Walking a Nanobody Interface Across a Mixed Helical Surface

The site on this target poses a mixed chemical problem. Aromatic rings lie close to positively charged side chains, with a few acidic groups among them, and most of this surface is helical. A binder needs greasy surfaces for the rings, negative charge for the basic groups, and a shape that allows both at once. The target is a DUF1492 domain-containing protein from Clostridium sp., and the binder is a nanobody, a single antibody domain that makes most of its contacts through three loops, CDR1, CDR2 and CDR3.

Target sequence: MTYQEKVKFLKRYQQIDMEINQLLLEKSEIFALGTKITPTYSNMPKGTGTSDKVQSTIEKLEAQENKINQKVDLLYKVKEDIEKTLYTVKDDTLRVLLRYRYINGLTWEKIAVNMHYTYQWVCKLHGEALRKLRVDSN

Starting nanobody sequence: DVQLVESGGGVVQPGGSLRLSCVASGYTGSFALMGWYRQAPGKEREKVAHIALDGDTNYADSAKGRFTISRDESKNTVYLQMNSLRPEDTAAYYCRAMGPGEDEDYWGQGTLVTVSS

Backbone model:
Amino acid sequence: MTYQEKVKFLKRYQQIDMEINQLLLEKSEIFALGTKITPTYSNMPKGTGTSDKVQSTIEKLEAQENKINQKVDLLYKVKEDIEKTLYTVKDDTLRVLLRYRYINGLTWEKIAVNMHYTYQWVCKLHGEALRKLRVDSN
Amino acid sequence: DVQLVESGGGVVQPGGSLRLSCVASGYTGSFALMGWYRQAPGKEREKVAHIALDGDTNYADSAKGRFTISRDESKNTVYLQMNSLRPEDTAAYYCRAMGPGEDEDYWGQGTLVTVSS
Repeated sequence: MTYQEKVKFLKRYQQIDMEINQLLLEKSEIFALGTKITPTYSNMPKGTGTSDKVQSTIEKLEAQENKINQKVDLLYKVKEDIEKTLYTVKDDTLRVLLRYRYINGLTWEKIAVNMHYTYQWVCKLHGEALRKLRVDSN
Repeated sequence: DVQLVESGGGVVQPGGSLRLSCVASGYTGSFALMGWYRQAPGKEREKVAHIALDGDTNYADSAKGRFTISRDESKNTVYLQMNSLRPEDTAAYYCRAMGPGEDEDYWGQGTLVTVSS
């Protein structure tokens, strides 16, 4: 597996987490739009207006919640896969570095501060960690 | 052995743009960190930008918002897109590449960028 393929594997957790956050934002927008009160005092045709909007909003919220739940289940499975793969790296320092980056989502600069290394050294250690990482391709 | 060759330097007017390229040859695998440094006459060499193996970028304050670093792993190449150039950007620009190994720290020969009206 190339270093780029290993990085793509490790970034899966962060990618799914970002997708969940986007779906949550969309859910909030669906709720906000669907609960807006629009006062109307006209002779409207039956089957239009507030009742149809409420039912449509409920259906959209349920569909969005199902998407979120599916992504959350995937997130946990992907996290377990990554955690298992991190233990193929025997060095505890390198494993902590990978966890900081790909699970905790820290910047390389913050990882360097937390581990008391230079930025350049953390980047070198990252390359070393990826070299030792064994991703099971099945 | 490992060689870094820069290109794309030249003379440009203030407000102009240049794209620097650095091609690495003779290296097996991927560099852990690639970047650009610059040195103006009578000044110390300074970092302009870095790009890590996972694509994370780091810029000097003087470069933020104007310069963009990128890398092409298939060609072992790093780029620096320089926009809105100013006379103070005039310098020799050097490519740097660092591998995971202790002794894997390589420099290019430099390419000259001159920004003058």

Residues are numbered sequentially along each chain, so the nanobody numbers are not those of a standard antibody scheme. Every structure and every effect on binding described here was computed by a structure prediction model judging the interface; nothing was measured.

In the starting model, CDR2 met the target's basic and aromatic patch. The binder's D54 formed a salt bridge with the target's R101, hydrogen-bonded to Y102 and W108, and lay against V7, W108 and H126. The binder's D56 also paired with R101. L53 rested on the target's Y3 and L130. In CDR1, L33 sat against the target's Y119, Q120 and C123. In CDR3, the backbones of G99, G101 and E104 hydrogen-bonded to the target's K124.

Trial 1. Three mutations were made together: I51→L and N58→A in CDR2, and P100→V in CDR3. The combination came out ahead of the starting design in the prediction and became the running best. Residue 51 had no lasting contact with the target before or after, and residue 58 stayed at the margin of E109 and Y119. The visible change was at position 100, where proline had touched only the target's G127 and valine reached Y3, G127 and E128. Valine's greasy side chain plausibly suits the ring of Y3, but the trial cannot divide the credit among the three.

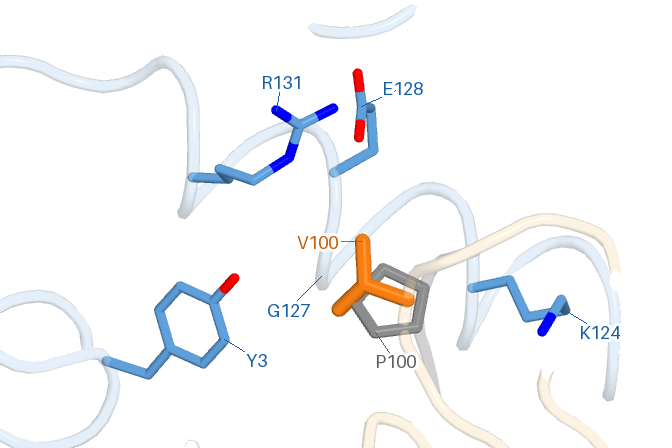
P100→V in CDR3, with the old side chain in gray, the new one in orange, and target residues including Y3, G127 and E128 in blue. Each close-up shows one of several predicted models, with close polar atoms joined by dashes; the description keeps to bonds found in a majority of the models.

Trial 2. The single mutation was E102→D in CDR3. It came out level with the running best, which therefore stayed in place. E102 had made no lasting contact. D102 gained a backbone hydrogen bond to the target's K124, while the neighboring G101 lost its own backbone bond to that same lysine. L53 also touched H126, and D56 no longer sat close to the like-charged E109. The near tie may reflect one backbone bond replacing another, with the acidic charge at 102 retained.

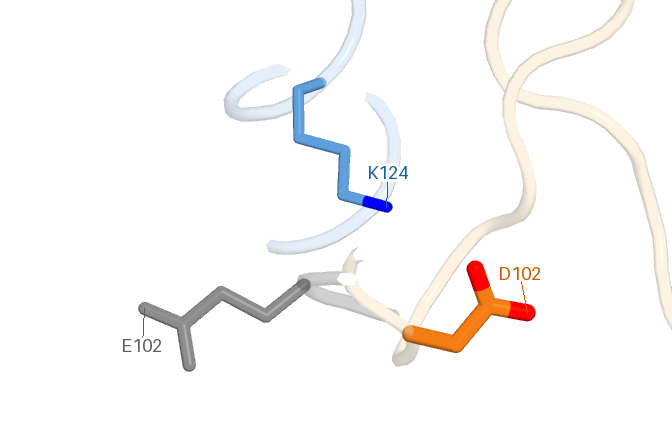
E102→D in CDR3, beside the target's K124, with the old binder laid onto the new pose.

Trial 3. D56→R and A58→D in CDR2 were joined by G101→N in CDR3. This set fell far behind the running best in the prediction, which was kept. D56 had paired with the target's R101 and rested on W108, A58 had grazed E109 and Y119, and G101 had held K124 through its backbone. With the mutations, the model gave no trustworthy placement, so no new contacts can be read. Like charges are a likely problem, since R56 would face the basic R101 and D58 the acidic E109, but the share of each mutation is unknown.

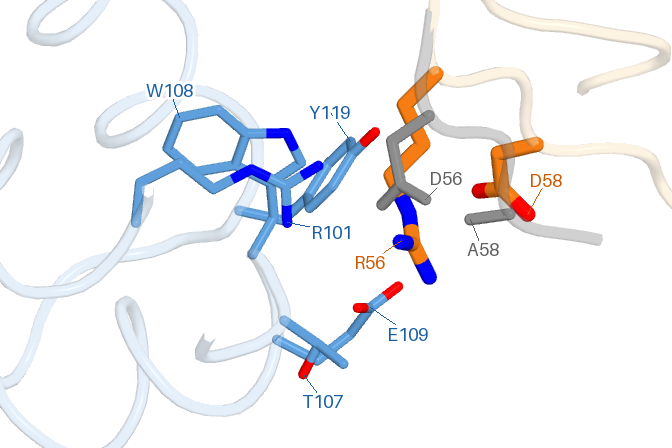
D56→R and A58→D in CDR2, near the target's R101, W108, E109 and Y119.

Trial 4. Three neighbors in CDR2 changed at once: L53→F, D54→A and D56→V. Far behind in the prediction, the variant left the running best unchanged. L53 had covered the target's Y3 and L130 and bonded to Q4 through its backbone. D54 and D56 had both formed salt bridges with R101, and D54 had also bonded to Y102 and W108. The variant's placement was too uncertain to show what replaced these contacts. Alanine and valine carry no charge, so losing both acids opposite R101 probably hurt, though L53→F may have contributed.

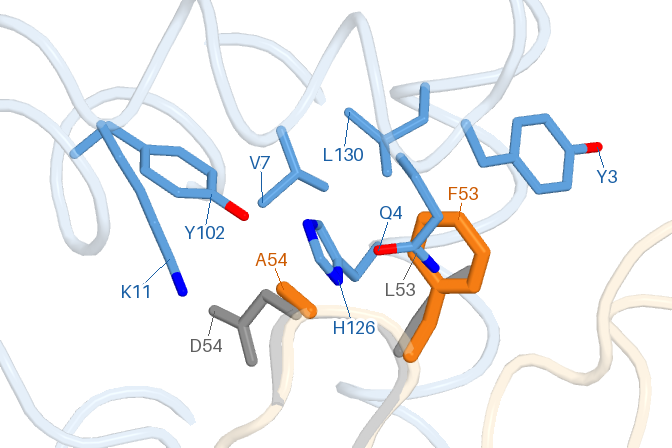
L53→F and D54→A in CDR2, near the target's Y3, K11, Y102, H126 and L130, with the variant laid onto the earlier design's pose.

Trial 5. D56→T, in CDR2, was made alone. It came out behind in the prediction, by a clear but not drastic margin, and the running best stood. Aspartate had formed a salt bridge with the target's R101 while lying on W108. Threonine still touched W108 and hydrogen-bonded to R101, but it could not form the salt bridge, and D54 lost its hydrogen bond to Y102. The likeliest reason is the missing negative charge: a neutral hydrogen bond seems a weaker answer to arginine here, even though aspartate also sat near the acidic E109.

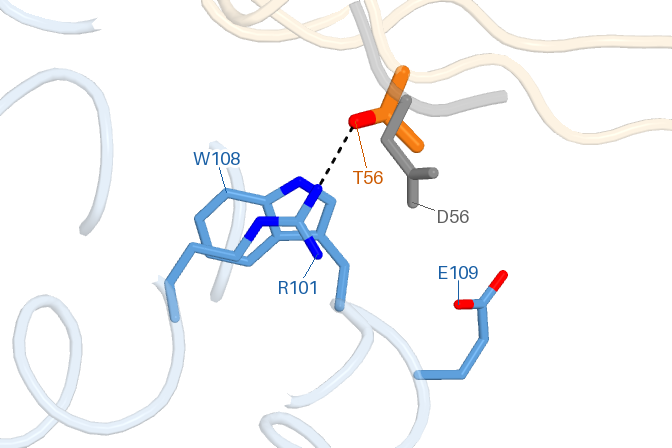
D56→T in CDR2, facing the target's R101, W108 and E109.

Trial 6. In CDR1, L33→F was the only mutation. The prediction put it far behind, and the running best did not change. Phenylalanine touched the same target residues as leucine had, Y119, Q120 and C123. H50 even gained a hydrogen bond to Y119, while L53 lost its backbone bond to Q4. These contacts do not account for so large a drop. The bulk of a rigid aromatic ring may fit poorly at this spot, but that is only an inference.

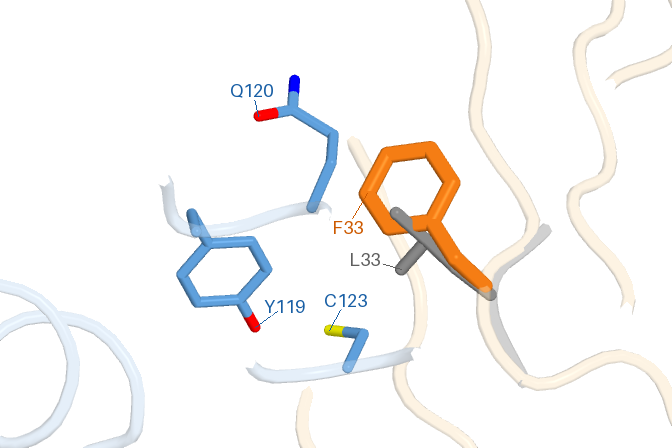
L33→F in CDR1, against the target's Y119, Q120 and C123.

Trial 7. The next mutation, also alone and in CDR1, was A32→E. It dropped far behind the running best in the prediction and was not carried forward. A32 had made only slight contact with the target's C123 and K124. Glutamate could in principle attract the basic K124, yet the model found no dependable arrangement for the variant. A plausible reason is size: the small alanine lies close to the target, and a longer side chain may not fit there.

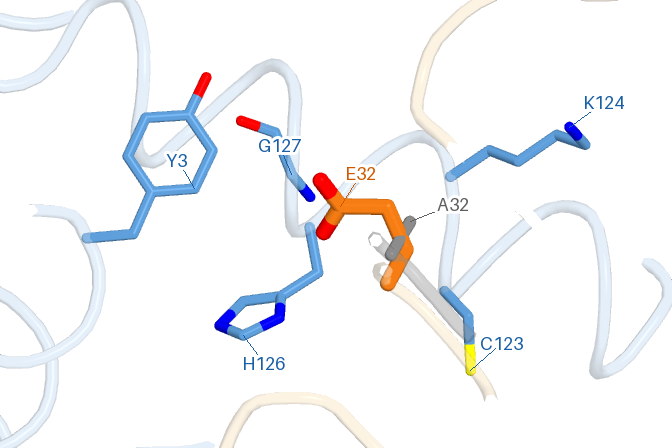
A32→E in CDR1, near the target's C123, K124 and G127.

Trial 8. A32→F in CDR1 was combined with A52→I and D54→M in CDR2. The result was far behind in the prediction, and the running best held. A32 and A52 had been lightly placed, the first near the target's C123 and K124, the second near W108, Y119 and C123. D54 had been a hub, paired with R101 and bonded to Y102 and W108. The variant's own pose was unreliable. Methionine cannot supply D54's negative charge, which is one likely cost, but the two enlarged alanines cannot be ruled out.

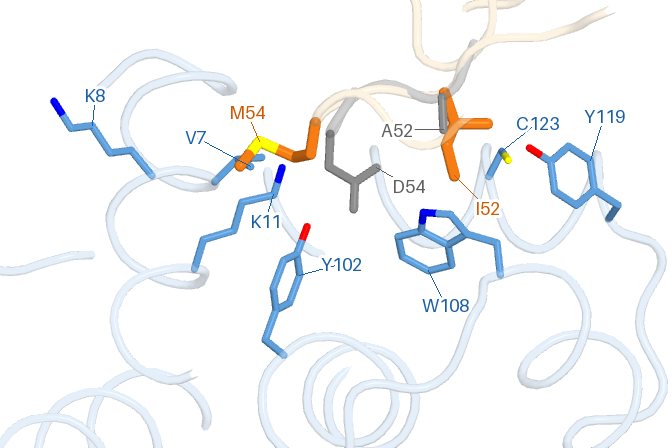
A52→I and D54→M in CDR2, near the target's K11, Y102, W108 and Y119, with the variant laid onto the earlier design's pose.

Trial 9. This set held D56→M in CDR2 with G101→H and E102→S in CDR3. It too came out far behind in the prediction, so the running best carried on. D56 had formed its salt bridge with the target's R101, and G101 had bonded to K124 through its backbone, whereas E102 had no lasting contact to lose. No settled binding pose emerged for the variant. Methionine can offer W108 a greasy surface but cannot pair with arginine, which may explain part of the fall; the other two mutations remain unseparated.

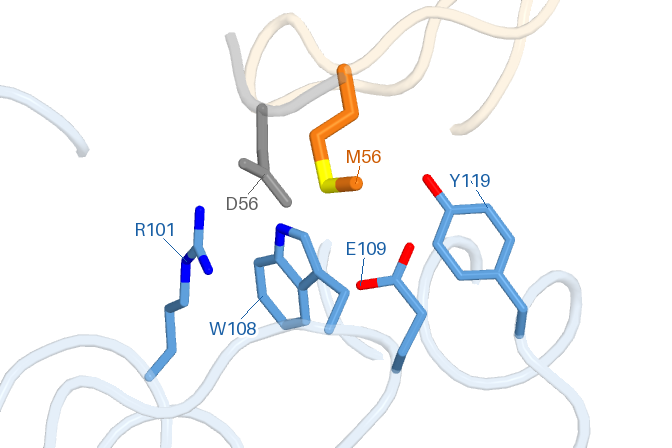
D56→M in CDR2, beside the target's R101, W108, E109 and Y119.

Trial 10. D54→N and D56→I in CDR2 came with G99→S in CDR3. Far behind once more in the prediction, the set was dropped and the running best retained. The two aspartates had both paired with the target's R101, and G99 had given K124 a backbone hydrogen bond. The model could not place the variant with any assurance. Asparagine is close to aspartate in size and can still hydrogen-bond, but it is neutral, as is isoleucine. The lost charge is therefore a reasonable suspect, with G99→S an unresolved third factor.

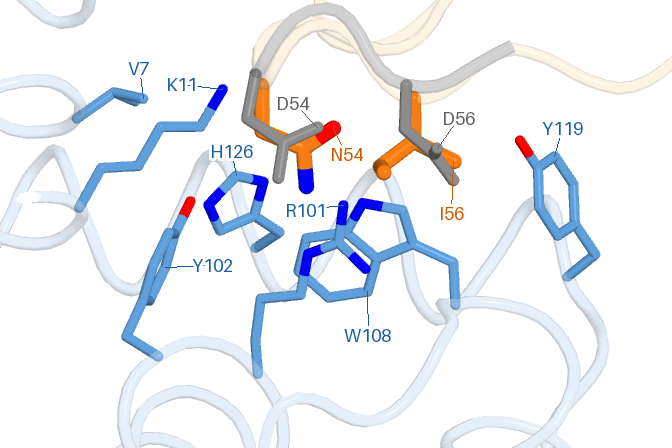
D54→N and D56→I in CDR2, near the target's K11, R101, Y102 and W108, with the variant laid onto the earlier design's pose.

Trial 11. L33→G returned to the CDR1 position on its own. It came out even with the running best in the prediction and did not displace it. Leucine had rested on the target's Y119, Q120 and C123; glycine, with no side chain beyond a hydrogen, kept no lasting contact. H50 gained a hydrogen bond to Y119, and M98 lost its contact with K124. The contacts alone do not explain the tie, though it suggests that leucine's own touch added little in the prediction.

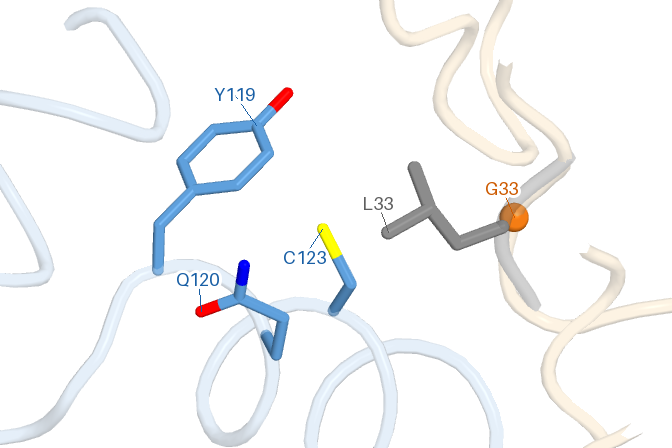
L33→G in CDR1, near the target's Y119, Q120 and C123.

Trial 12. A32→W was a lone mutation in CDR1. It finished far behind in the prediction, leaving the running best as it was. Alanine had only brushed the target's C123 and K124, and with tryptophan the model again lost a credible pose. Tryptophan is uncharged, unlike the glutamate of trial 7, so charge alone cannot explain both results. Excess size is the simpler shared inference.

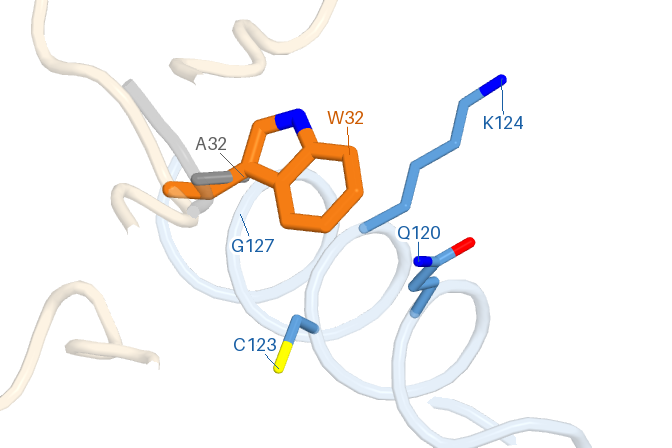
A32→W in CDR1, near the target's Q120, C123, K124 and G127.

Trial 13. The mutation L33→I, again alone in CDR1, swapped one greasy side chain for another of equal size. It came out behind in the prediction, and the running best remained. Isoleucine met the same target residues, Y119, Q120 and C123, and H50 gained a hydrogen bond to Y119. Nothing in these contacts explains the loss. Isoleucine branches nearer the backbone than leucine does, so shape may matter here.

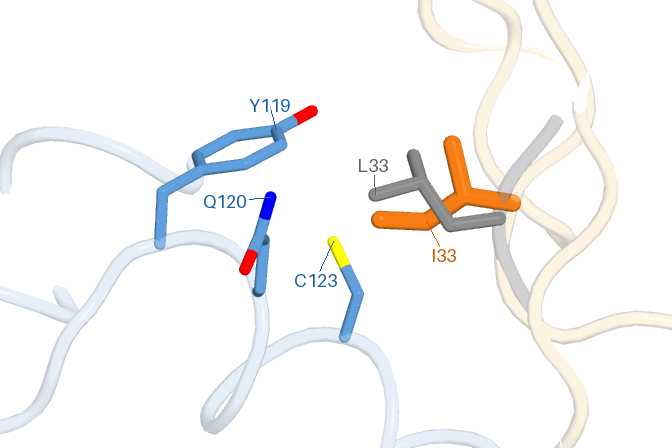
L33→I in CDR1, against the target's Y119, Q120 and C123.

Trial 14. L33→M was the sole mutation, at the same CDR1 position. It came out ahead in the prediction and became the new running best. Methionine itself kept contact only with the target's C123, but the surroundings changed. Y37, in the framework, hydrogen-bonded to Q120; A52 settled against W108; and the side chain of D56 bonded to the backbone of W108 and no longer lay close to the acidic E109. Methionine's flexible, unbranched side chain may have let these neighbors settle better.

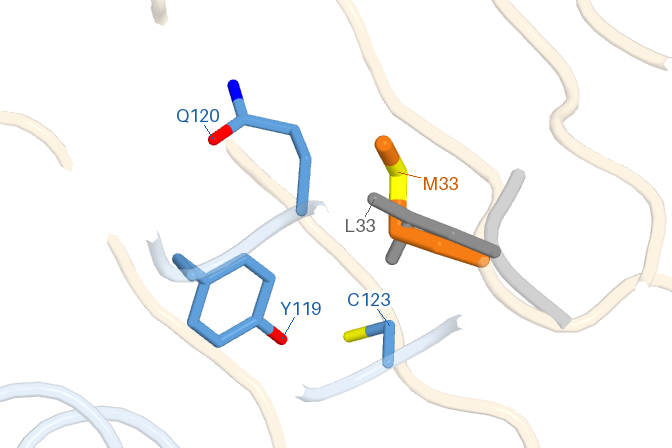
L33→M in CDR1, near the target's Y119, Q120 and C123.

Trial 15. From the new running best, M33→S in CDR1 was joined by V100→Y and G101→D in CDR3. The set was far behind in the prediction, and the running best stayed. M33 had touched the target's C123, V100 had rested on Y3, G127 and E128, and G101 had bonded to K124 through its backbone. No reliable pose came back to show their replacements. Tyrosine is much larger than valine and may have crowded its site, but the trial cannot separate the three mutations.

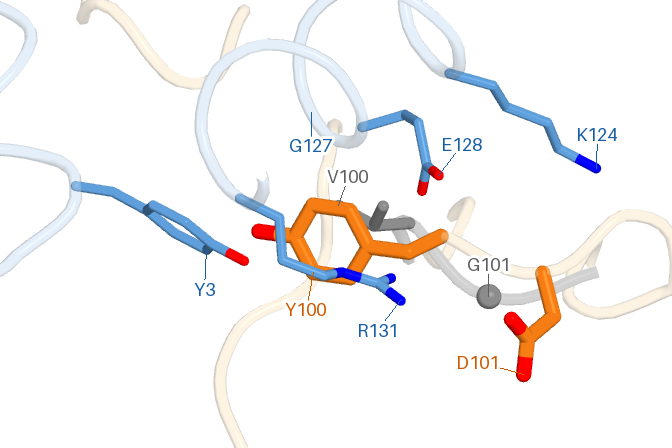
V100→Y and G101→D in CDR3, near the target's Y3, K124, G127 and E128.

Trial 16. The last set was L51→W in CDR2 with R96→G and V100→T in CDR3. It came out far behind in the prediction, so the running best was kept. This time the contacts could be read. T100 held on to the target's G127 but lost Y3 and E128, while W51 and G96 gave up slight contacts with Y119 and Q120. Y37, A52 and the backbone of L53 also lost their contacts with Q120, W108 and Q4. New ones appeared, including a salt bridge from D105 to K124, without rescuing the prediction. Threonine is nearly valine's size but more polar, perhaps a poorer match for Y3; the blame is still shared.

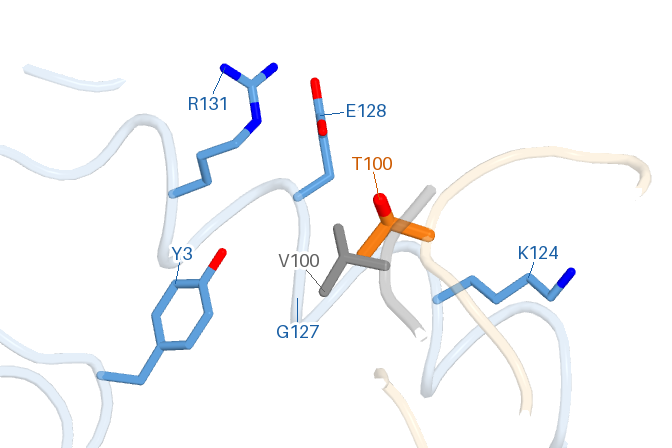
V100→T in CDR3, near the target's Y3, K124, G127 and E128.

The overall best was the design from trial 14, which carries I51→L, N58→A, P100→V and L33→M. It came out far ahead of the starting design in the prediction, with a confidently modelled interface.

Final nanobody sequence: DVQLVESGGGVVQPGGSLRLSCVASGYTGSFAMMGWYRQAPGKEREKVAHLALDGDTAYADSAKGRFTISRDESKNTVYLQMNSLRPEDTAAYYCRAMGVGEDEDYWGQGTLVTVSS

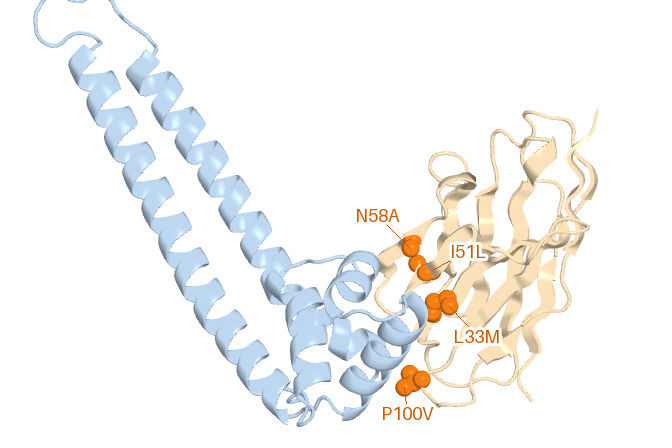
The whole final complex, target in pale blue and nanobody in pale orange, with the side chains that differ from the start shown as orange spheres.

What this target wants, as far as the predictions favor anything, is acidic CDR2 side chains set among greasy contacts. Position 56 has the clearest support: aspartate faces the target's R101 and W108, and threonine alone was predicted to be worse. Arginine, valine, methionine and isoleucine also fell behind there, though always in company. Aspartate at 54 meets R101, Y102 and W108; every set replacing it failed in the prediction, but no trial isolated it.

Position 32 favors small alanine, since glutamate and tryptophan each fell far behind alone. Position 33 favors methionine. Leucine and glycine were level with each other, isoleucine was worse and phenylalanine far worse, so touching more of the target there is no guide to success. Nor is the hydrogen bond from H50 to Y119, which appeared in several variants that failed to advance.

At position 100, a compact, greasy valine beside Y3, G127 and E128 is favored, with the caution that it was never tested alone. L53, resting on Y3 and L130, and the CDR3 glycines 99 and 101, whose backbones hold K124, are best left as they are, again on evidence from combined mutations only. Position 102 tolerated a change from glutamate to aspartate. The things to avoid are losing negative charge opposite R101, adding bulk at position 32, and judging a mutation by its own contacts without checking its neighbors.